Engineer: The target is the epoxyqueuosine reductase QueH from Actinomycetota, possibly a single domain of it: MKLLLHVCCGPCASGAVPWWKERAGQVLGLFYNPNIHPLLEFRRRLVGSREVAAHVGIELVEDLAYDPEAWFAAVGGGGDSRCSRCIDQRLDRTAAEAAARGCDAFSTSLSISPWQDHAGILACGEAAAERHGVEFLYEDLRSLYGESRRLSREWGIYRQKYCGCVVSEWERYRDAVEGLD

The starting design is a 66-residue minibinder: DEEEEIEEEYERQMEKLMIKFLKLLIKNGPTPDSEEFKEIFNEFFKEYRRVNYEFIRKMEEYEEEN

Predicted complex (target, then binder):
Amino acid sequence: MKLLLHVCCGPCASGAVPWWKERAGQVLGLFYNPNIHPLLEFRRRLVGSREVAAHVGIELVEDLAYDPEAWFAAVGGGGDSRCSRCIDQRLDRTAAEAAARGCDAFSTSLSISPWQDHAGILACGEAAAERHGVEFLYEDLRSLYGESRRLSREWGIYRQKYCGCVVSEWERYRDAVEGLD
Amino acid sequence: DEEEEIEEEYERQMEKLMIKFLKLLIKNGPTPDSEEFKEIFNEFFKEYRRVNYEFIRKMEEYEEEN
Repeated sequence: MKLLLHVCCGPCASGAVPWWKERAGQVLGLFYNPNIHPLLEFRRRLVGSREVAAHVGIELVEDLAYDPEAWFAAVGGGGDSRCSRCIDQRLDRTAAEAAARGCDAFSTSLSISPWQDHAGILACGEAAAERHGVEFLYEDLRSLYGESRRLSREWGIYRQKYCGCVVSEWERYRDAVEGLD
Repeated sequence: DEEEEIEEEYERQMEKLMIKFLKLLIKNGPTPDSEEFKEIFNEFFKEYRRVNYEFIRKMEEYEEEN
């Protein structure tokens, strides 16, 4: 089976890719994360993803779309549904790429994270699968989170401190701004 | 080293810009359709693009020299 795996970051891929290779046989990675802000963070996550891809022995397809203004206009400006739209954007793109490449299925490394909306990942993946006529394989990989952290430390992979989007970074600064009053 | 200095200056400029934008957003509310928000959005992202361009330029110069 030829699987296209959305790669959100190096650490997630370090745990997710070996698990999928054992079950799918052929795994191709897709780096597509237009949500990441600022540019230095995007660069760090991209480099980390490339390093992990080399370590685990997969090809990494790179969609280097970087336009935080366009991302904010399309998905980031809404209230409570922002994170769902962000996941949907990334999984829709992954499904489209899987279909274009003749992959049998697609999945995501997001499912390794304890902090992700797993019901949302499943819902978005199934919707993308229906839109593009390609199978979404969901697996809850949270039991591999510890291993992904260990491998990332061992390999010296950049480990991010926030989800990556501009709204999550605004939240990091909120107390500083409000304290200036 | 020189690469770290480029990254640190980028982080300083970006932090200053993010705080400026957050202050404007709090003052004007979350009404993305309003003309006030559109003007804030455009002004902020002009500066955002400039800061990113300078980082890219400096990093490319560093890489060409090393």

Where does it sit?

Analyst: Its two helices lie across a mixed surface on the target: greasy and aromatic patches around Leu39, Phe72 and Trp170, with charged Arg43, Arg44 and Glu69 alongside. All structures and binding outcomes here are computed, and none is measured.

Engineer: The starting design is our current lead. What does E15V do?

Analyst: Binder Glu15, in the first helix, rests against target Tyr173. Predicted affinity falls with valine. The variant has no reliable pose, so the cause is uncertain, though a short, branched side chain may reach less far and suit the helix less well.

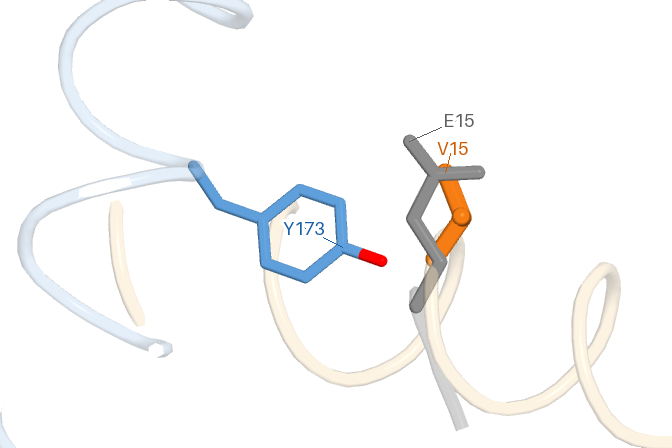
E15V beside target Tyr173, with the old side chain gray, the new one orange and the target's residues blue. The close-ups each come from a single predicted structure, whose polar contacts are dashed; the text counts only contacts that most of the models share.

Engineer: How about E7V, F21W and K23I together?

Analyst: In the first helix, Glu7 touches target Leu40 and forms salt bridges with Arg43 and Arg44. Phe21 grazes target Trp170, and Lys23 meets Leu180. The set is computed to be unfavorable, with no trustworthy placement. Valine cannot pair with arginines, but the other substitutions may also contribute.

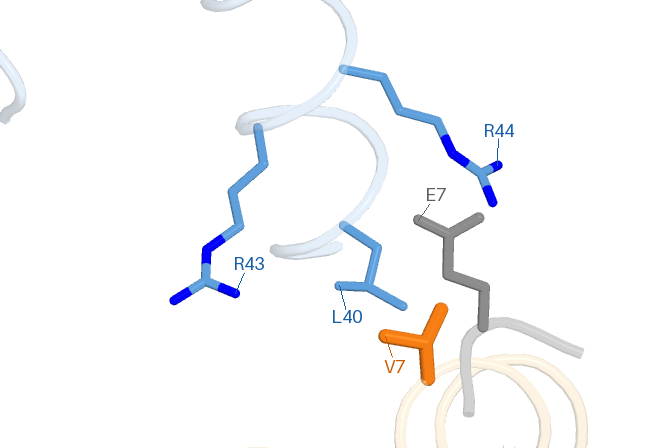
E7V with target Leu40, Arg43 and Arg44.

Engineer: And F37M, Y48F and F55Y, in the second helix?

Analyst: Phe37 contacts target Phe72, and Phe55 contacts Leu39. Tyr48 hydrogen-bonds to target His37 and Tyr66 and lies against Pro68. This variant is predicted to weaken binding, and its pose is unresolved. Removing the hydrogen-bonding hydroxyl at 48 is one plausible cause.

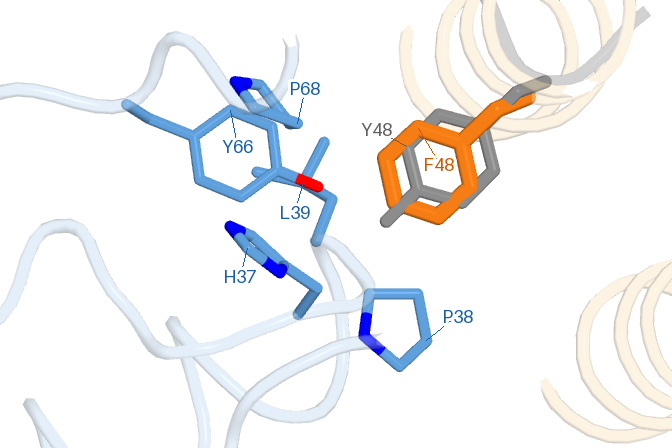
Y48F with target His37, Pro38, Leu39, Tyr66 and Pro68.

Engineer: What happens with Y10E, F41G and R49K?

Analyst: Tyr10, in the first helix, covers target Pro38 and Leu40 and hydrogen-bonds to the Leu39 backbone. In the second, Phe41 meets target Phe72 and Arg49 pairs with Glu69. The combination is predicted to be deleterious. No dependable pose emerges, but two rings are gone, and glycine tends to loosen helices.

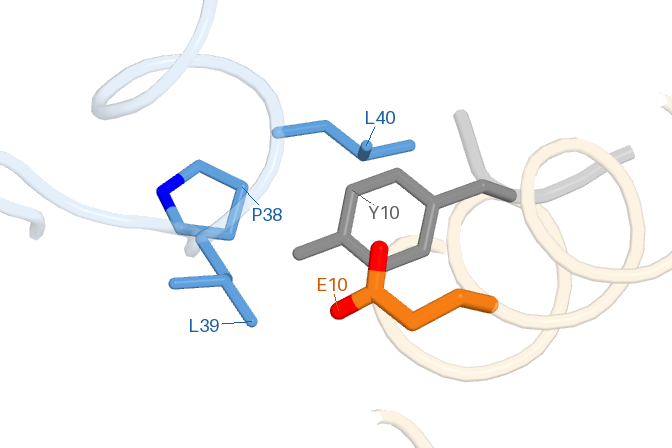
Y10E with target Pro38, Leu39 and Leu40.

Engineer: What about Y10W, F41Y and N52E?

Analyst: Tyr10 and Phe41 have those same partners, and Asn52, in the second helix, touches target Leu39. Predicted affinity drops, and the binder cannot be placed with confidence. Keeping both positions aromatic is apparently not enough, although the new charge beside a leucine could also be responsible.

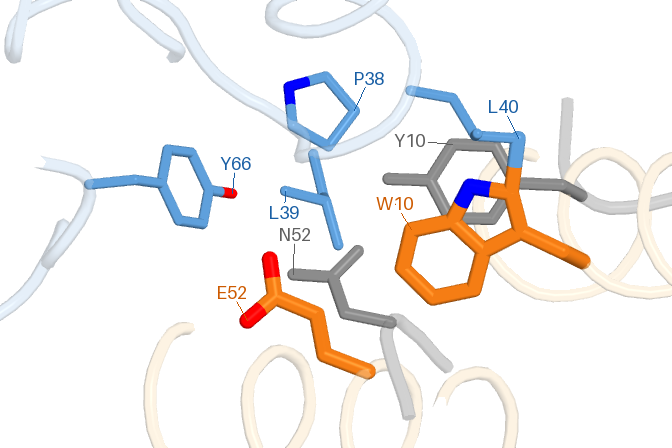
Y10W and N52E with target Pro38, Leu39, Leu40 and Tyr66.

Engineer: Suppose the variant carries Y10M, F45T and M59E.

Analyst: Besides Tyr10 on the target's Pro38 to Leu40 stretch, this changes two second-helix residues: Phe45, against target Pro68 and Glu69, and Met59, which just brushes Arg43. It is computed to be unfavorable. Without a credible pose, lost aromatic surface is only a guess at why.

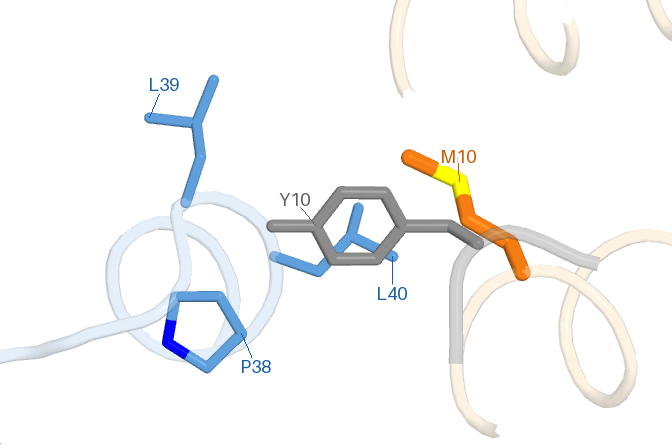
Y10M with target Pro38, Leu39 and Leu40.

Engineer: And F45R alone?

Analyst: That replaces the ring on target Pro68 and Glu69, and it is predicted to weaken binding. There is no firm pose to inspect. Arginine could in principle pair with Glu69, so the result suggests that a flat, nonpolar face matters more here.

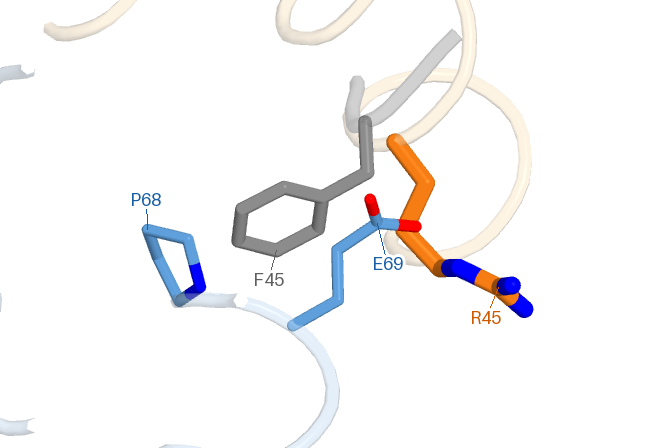
F45R laid onto the earlier design's pose, with target Pro68 and Glu69.

Engineer: How do E7W, L22F and F37H fare?

Analyst: Glu7 pairs with the target arginines, and Phe37 meets target Phe72. Leu22, in the first helix, sits on target Trp170, Tyr173 and Val177. Predicted affinity falls, with the pose left uncertain. Losing the charge at 7 may matter, but the three effects cannot be separated.

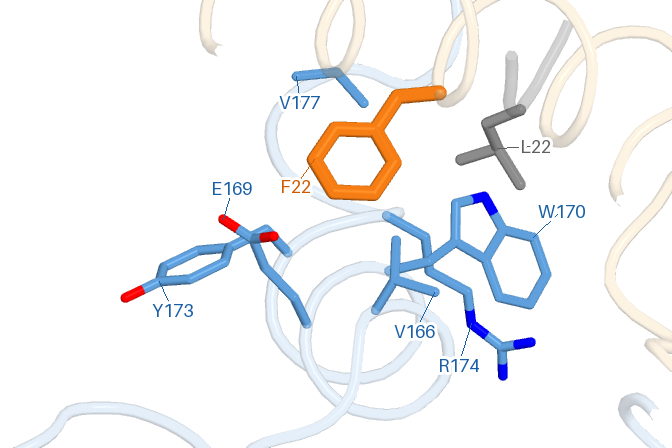
L22F with target Val166, Glu169, Trp170, Tyr173, Arg174 and Val177.

Engineer: What of E15Q, F45T and R49E?

Analyst: Glu15 touches target Tyr173, Phe45 touches Pro68 and Glu69, and Arg49 forms a salt bridge with that same Glu69. These are predicted to be deleterious together, and no convincing pose results. Glutamate at 49 would probably repel its former partner, while position 45 again loses its ring.

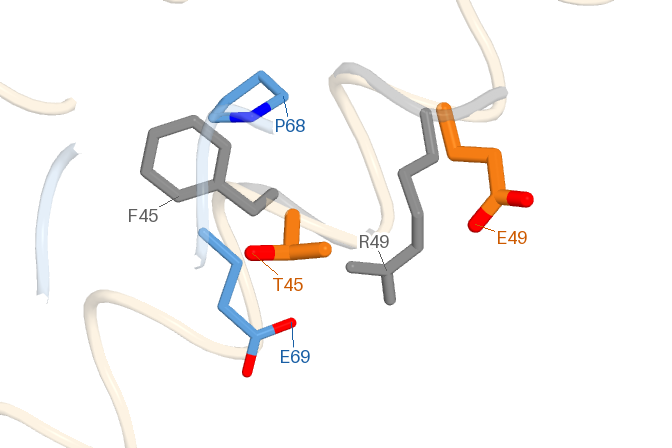
F45T and R49E with target Pro68 and Glu69.

Engineer: What does L22A do?

Analyst: It trims the leucine lying on target Trp170, Tyr173 and Val177, and is predicted to be neutral. Alanine keeps only Tyr173, while binder Ile26 picks up target Glu178. Leucine seems to contribute little here. The starting design remains the current lead.

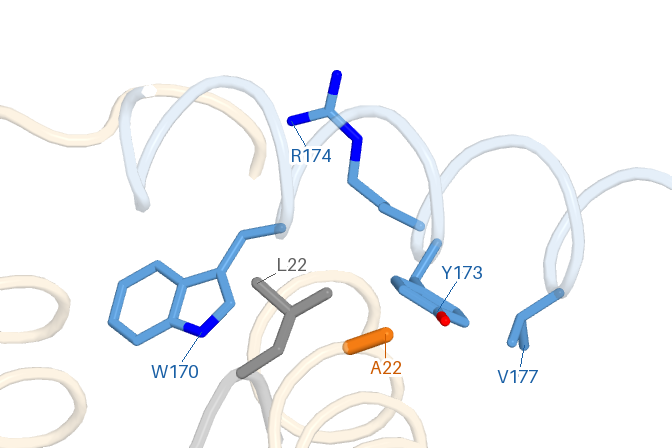
L22A with target Trp170, Tyr173, Arg174 and Val177.

Engineer: Now take L22F, F44Y and Y48H.

Analyst: Leu22 has the contacts just described, Phe44 in the second helix has no stable partner, and Tyr48 hydrogen-bonds to target His37 and Tyr66. Predicted affinity rises sharply, and this variant becomes the current lead.

Phe22 meets target Glu169, Trp170 and Val177. Tyr44 hydrogen-bonds to target His37 and touches Val166, while His48 keeps both of the old hydrogen bonds. Binder Pro32 gains a backbone hydrogen bond with target Gly78, though Glu15, Met18 and Ile19 give up their respective contacts with target Tyr173, Trp170 and Val177. A better polar fit around His37 may explain the gain, but no substitution can be credited alone.

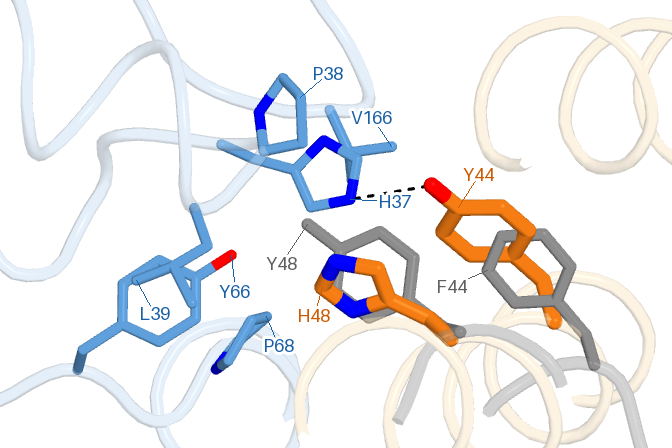
Y48H and F44Y with target His37, Pro38, Leu39, Tyr66, Pro68 and Val166.

Engineer: On that background, what about Y10M, M18I and P32V?

Analyst: Tyr10 still holds the target's Pro38 to Leu40 stretch, and Met18, in the first helix, skims Glu169. Pro32, in the binder's loop, makes backbone hydrogen bonds with target Gly78 and Gly79. The set is computed to be strongly unfavorable.

Met10 touches target Leu39 and Leu40 without the hydrogen bond, Ile18 still only skims Glu169, and Val32 has no lasting contact. Binder His48 also loses its bond to target Tyr66. Loosening both the Tyr10 anchor and the loop could account for this.

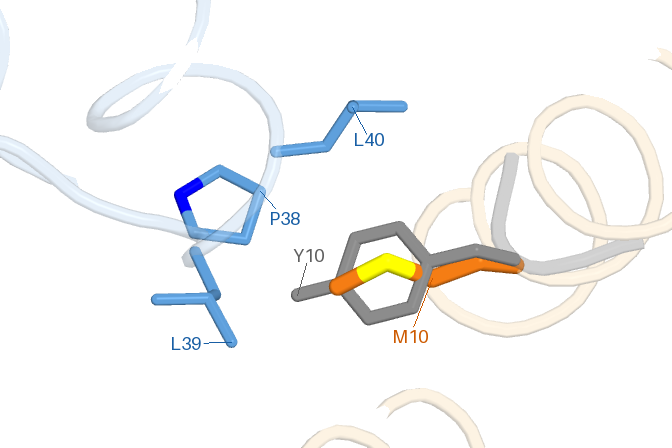
Y10M with target Pro38, Leu39 and Leu40.

Engineer: And K38I by itself?

Analyst: Binder Lys38, in the second helix, lies along target Phe72 and Gly77. Predicted affinity falls steeply. Isoleucine keeps Phe72 but not Gly77, and binder Pro32 loses its hold on target Gly78 and Gly79. The long, flexible lysine may help seat the binder against this glycine-rich loop.

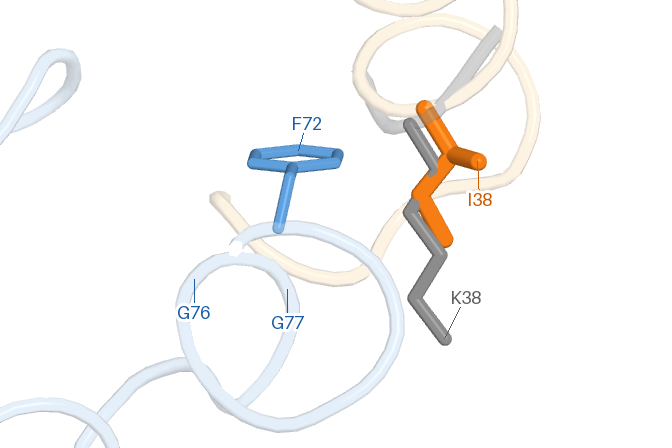
K38I with target Phe72, Gly76 and Gly77.

Engineer: What does E3L do?

Analyst: Glu3, near the start of the first helix, forms a salt bridge with target Arg43. Leucine is predicted to weaken binding greatly. It finds no steady partner, so the lost charge pairing is the likely cost.

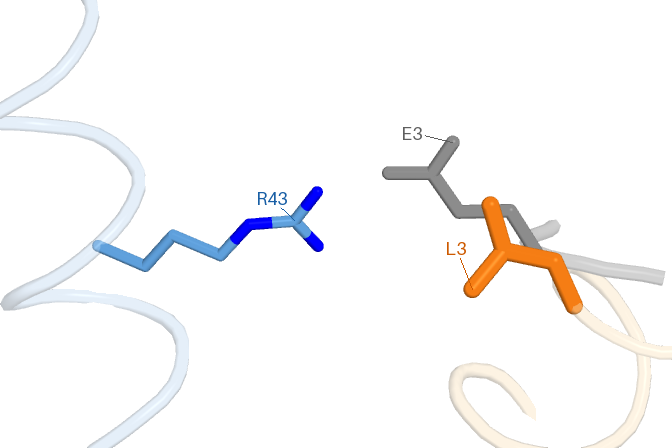
E3L with target Arg43.

Engineer: And R49K alone?

Analyst: Arg49 pairs with target Glu69. Predicted affinity is about unchanged, and the current lead keeps arginine. Lysine makes the same salt bridge, so either positive residue seems to serve. That hints that the earlier fall with Y10E, F41G and R49K comes from the other two.

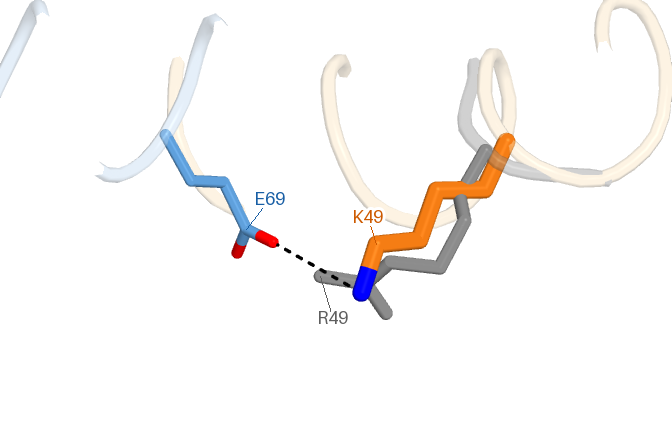
R49K with target Glu69.

Engineer: How does N52T fare?

Analyst: Asn52 sits against target Leu39. Threonine is predicted to be beneficial and is carried into the current lead. It keeps that contact, and its methyl group plausibly suits leucine better than an amide does. Binder Tyr10 now also touches target Leu39, and binder Met18 and Phe22 reach Val166, while contacts with target Val177, Glu178 and Leu180 drop away.

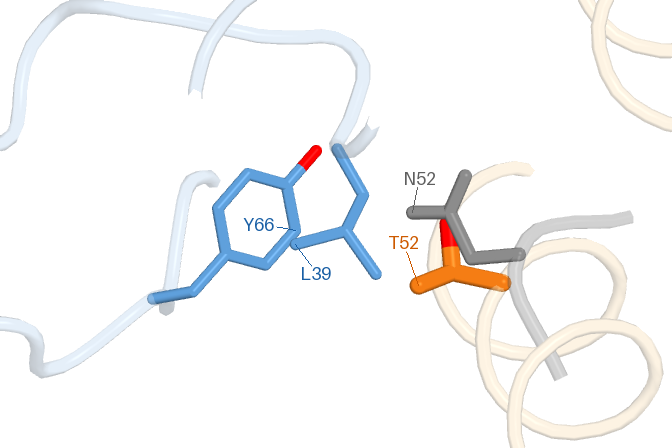
N52T with target Leu39 and Tyr66.

Engineer: What about Y10I, M18K and F22M?

Analyst: Tyr10 spans target Pro38, Leu39 and Leu40, with its hydrogen bond. Met18 and Phe22 both touch target Val166 and Glu169, and Phe22 adds Trp170 and Tyr173. The trio is predicted to be highly deleterious.

Ile10 makes no stable contact. Met22 keeps target Glu169 and Trp170 but trades Val166 and Tyr173 for Val177. Lys18 gains a salt bridge with target Glu169, which apparently cannot offset the losses, though the blame cannot be divided.

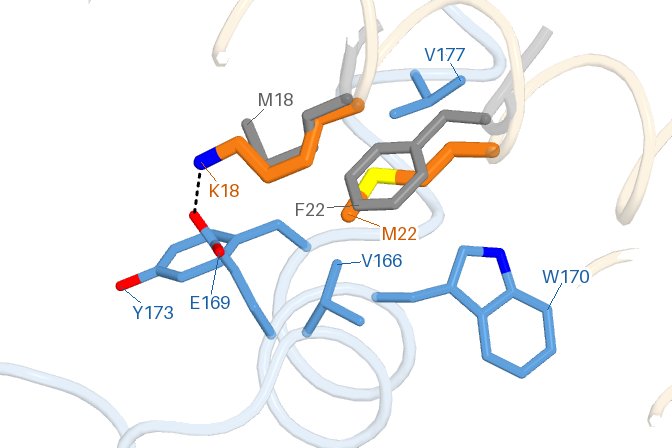
F22M and M18K with target Val166, Glu169, Trp170, Tyr173 and Val177.

Engineer: And L25F?

Analyst: Leu25, in the first helix, leans on target Trp170. Phenylalanine is computed to be very unfavorable. It still touches Trp170, but binder Met18 and Phe22 both leave target Val166, and Phe22 also leaves Glu169. The bulkier ring may push the helix out of position.

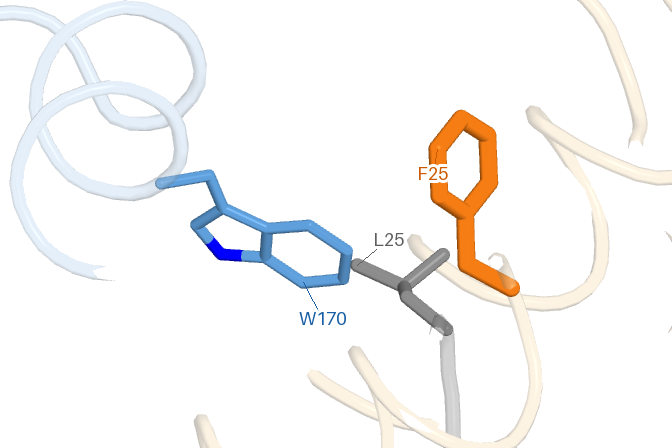
L25F with target Trp170.

Engineer: Which design comes out best overall?

Analyst: The one carrying L22F, F44Y, Y48H and N52T. It has a confidently modelled interface and is predicted to bind far more strongly than the start: DEEEEIEEEYERQMEKLMIKFFKLLIKNGPTPDSEEFKEIFNEYFKEHRRVTYEFIRKMEEYEEEN

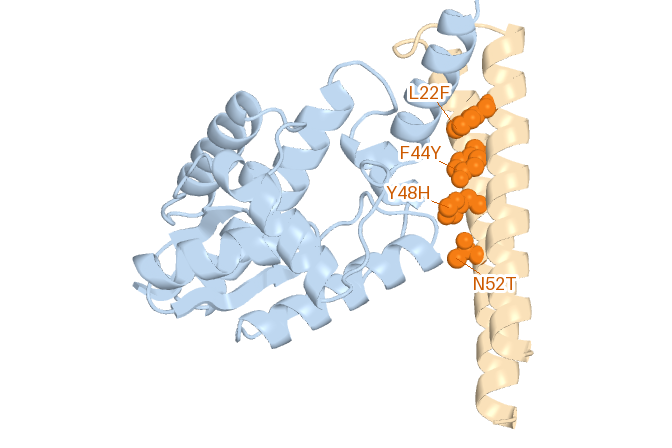
The whole final complex, with the target pale blue, the binder pale orange and the side chains that differ from the start as orange spheres.

Engineer: So what does this target want from a binder?

Analyst: Around the target's His37 to Leu40 stretch, the predictions favor binder Tyr10, a small, partly nonpolar threonine at 52, and Tyr44 with a hydrogen-bonding His48. That pair arrives together with Phe22, so their separate worth is unknown. Every replacement of Tyr10 accompanies a predicted loss, though always alongside other substitutions.

Over target Phe72, Val166 and Trp170, they favor rings at binder positions 22, 41 and 45, leucine at 25 and lysine at 38. They also favor matched charges: glutamates at 7 and 11 facing target Arg43 and Arg44, and arginine or lysine at 49 facing Glu69. Glu3 is worth keeping too, although its salt bridge is not a steady feature of the final model.

The predictions argue against swapping Glu3, Glu15 or Lys38 for greasy residues, putting arginine at 45, or enlarging Leu25 to a ring.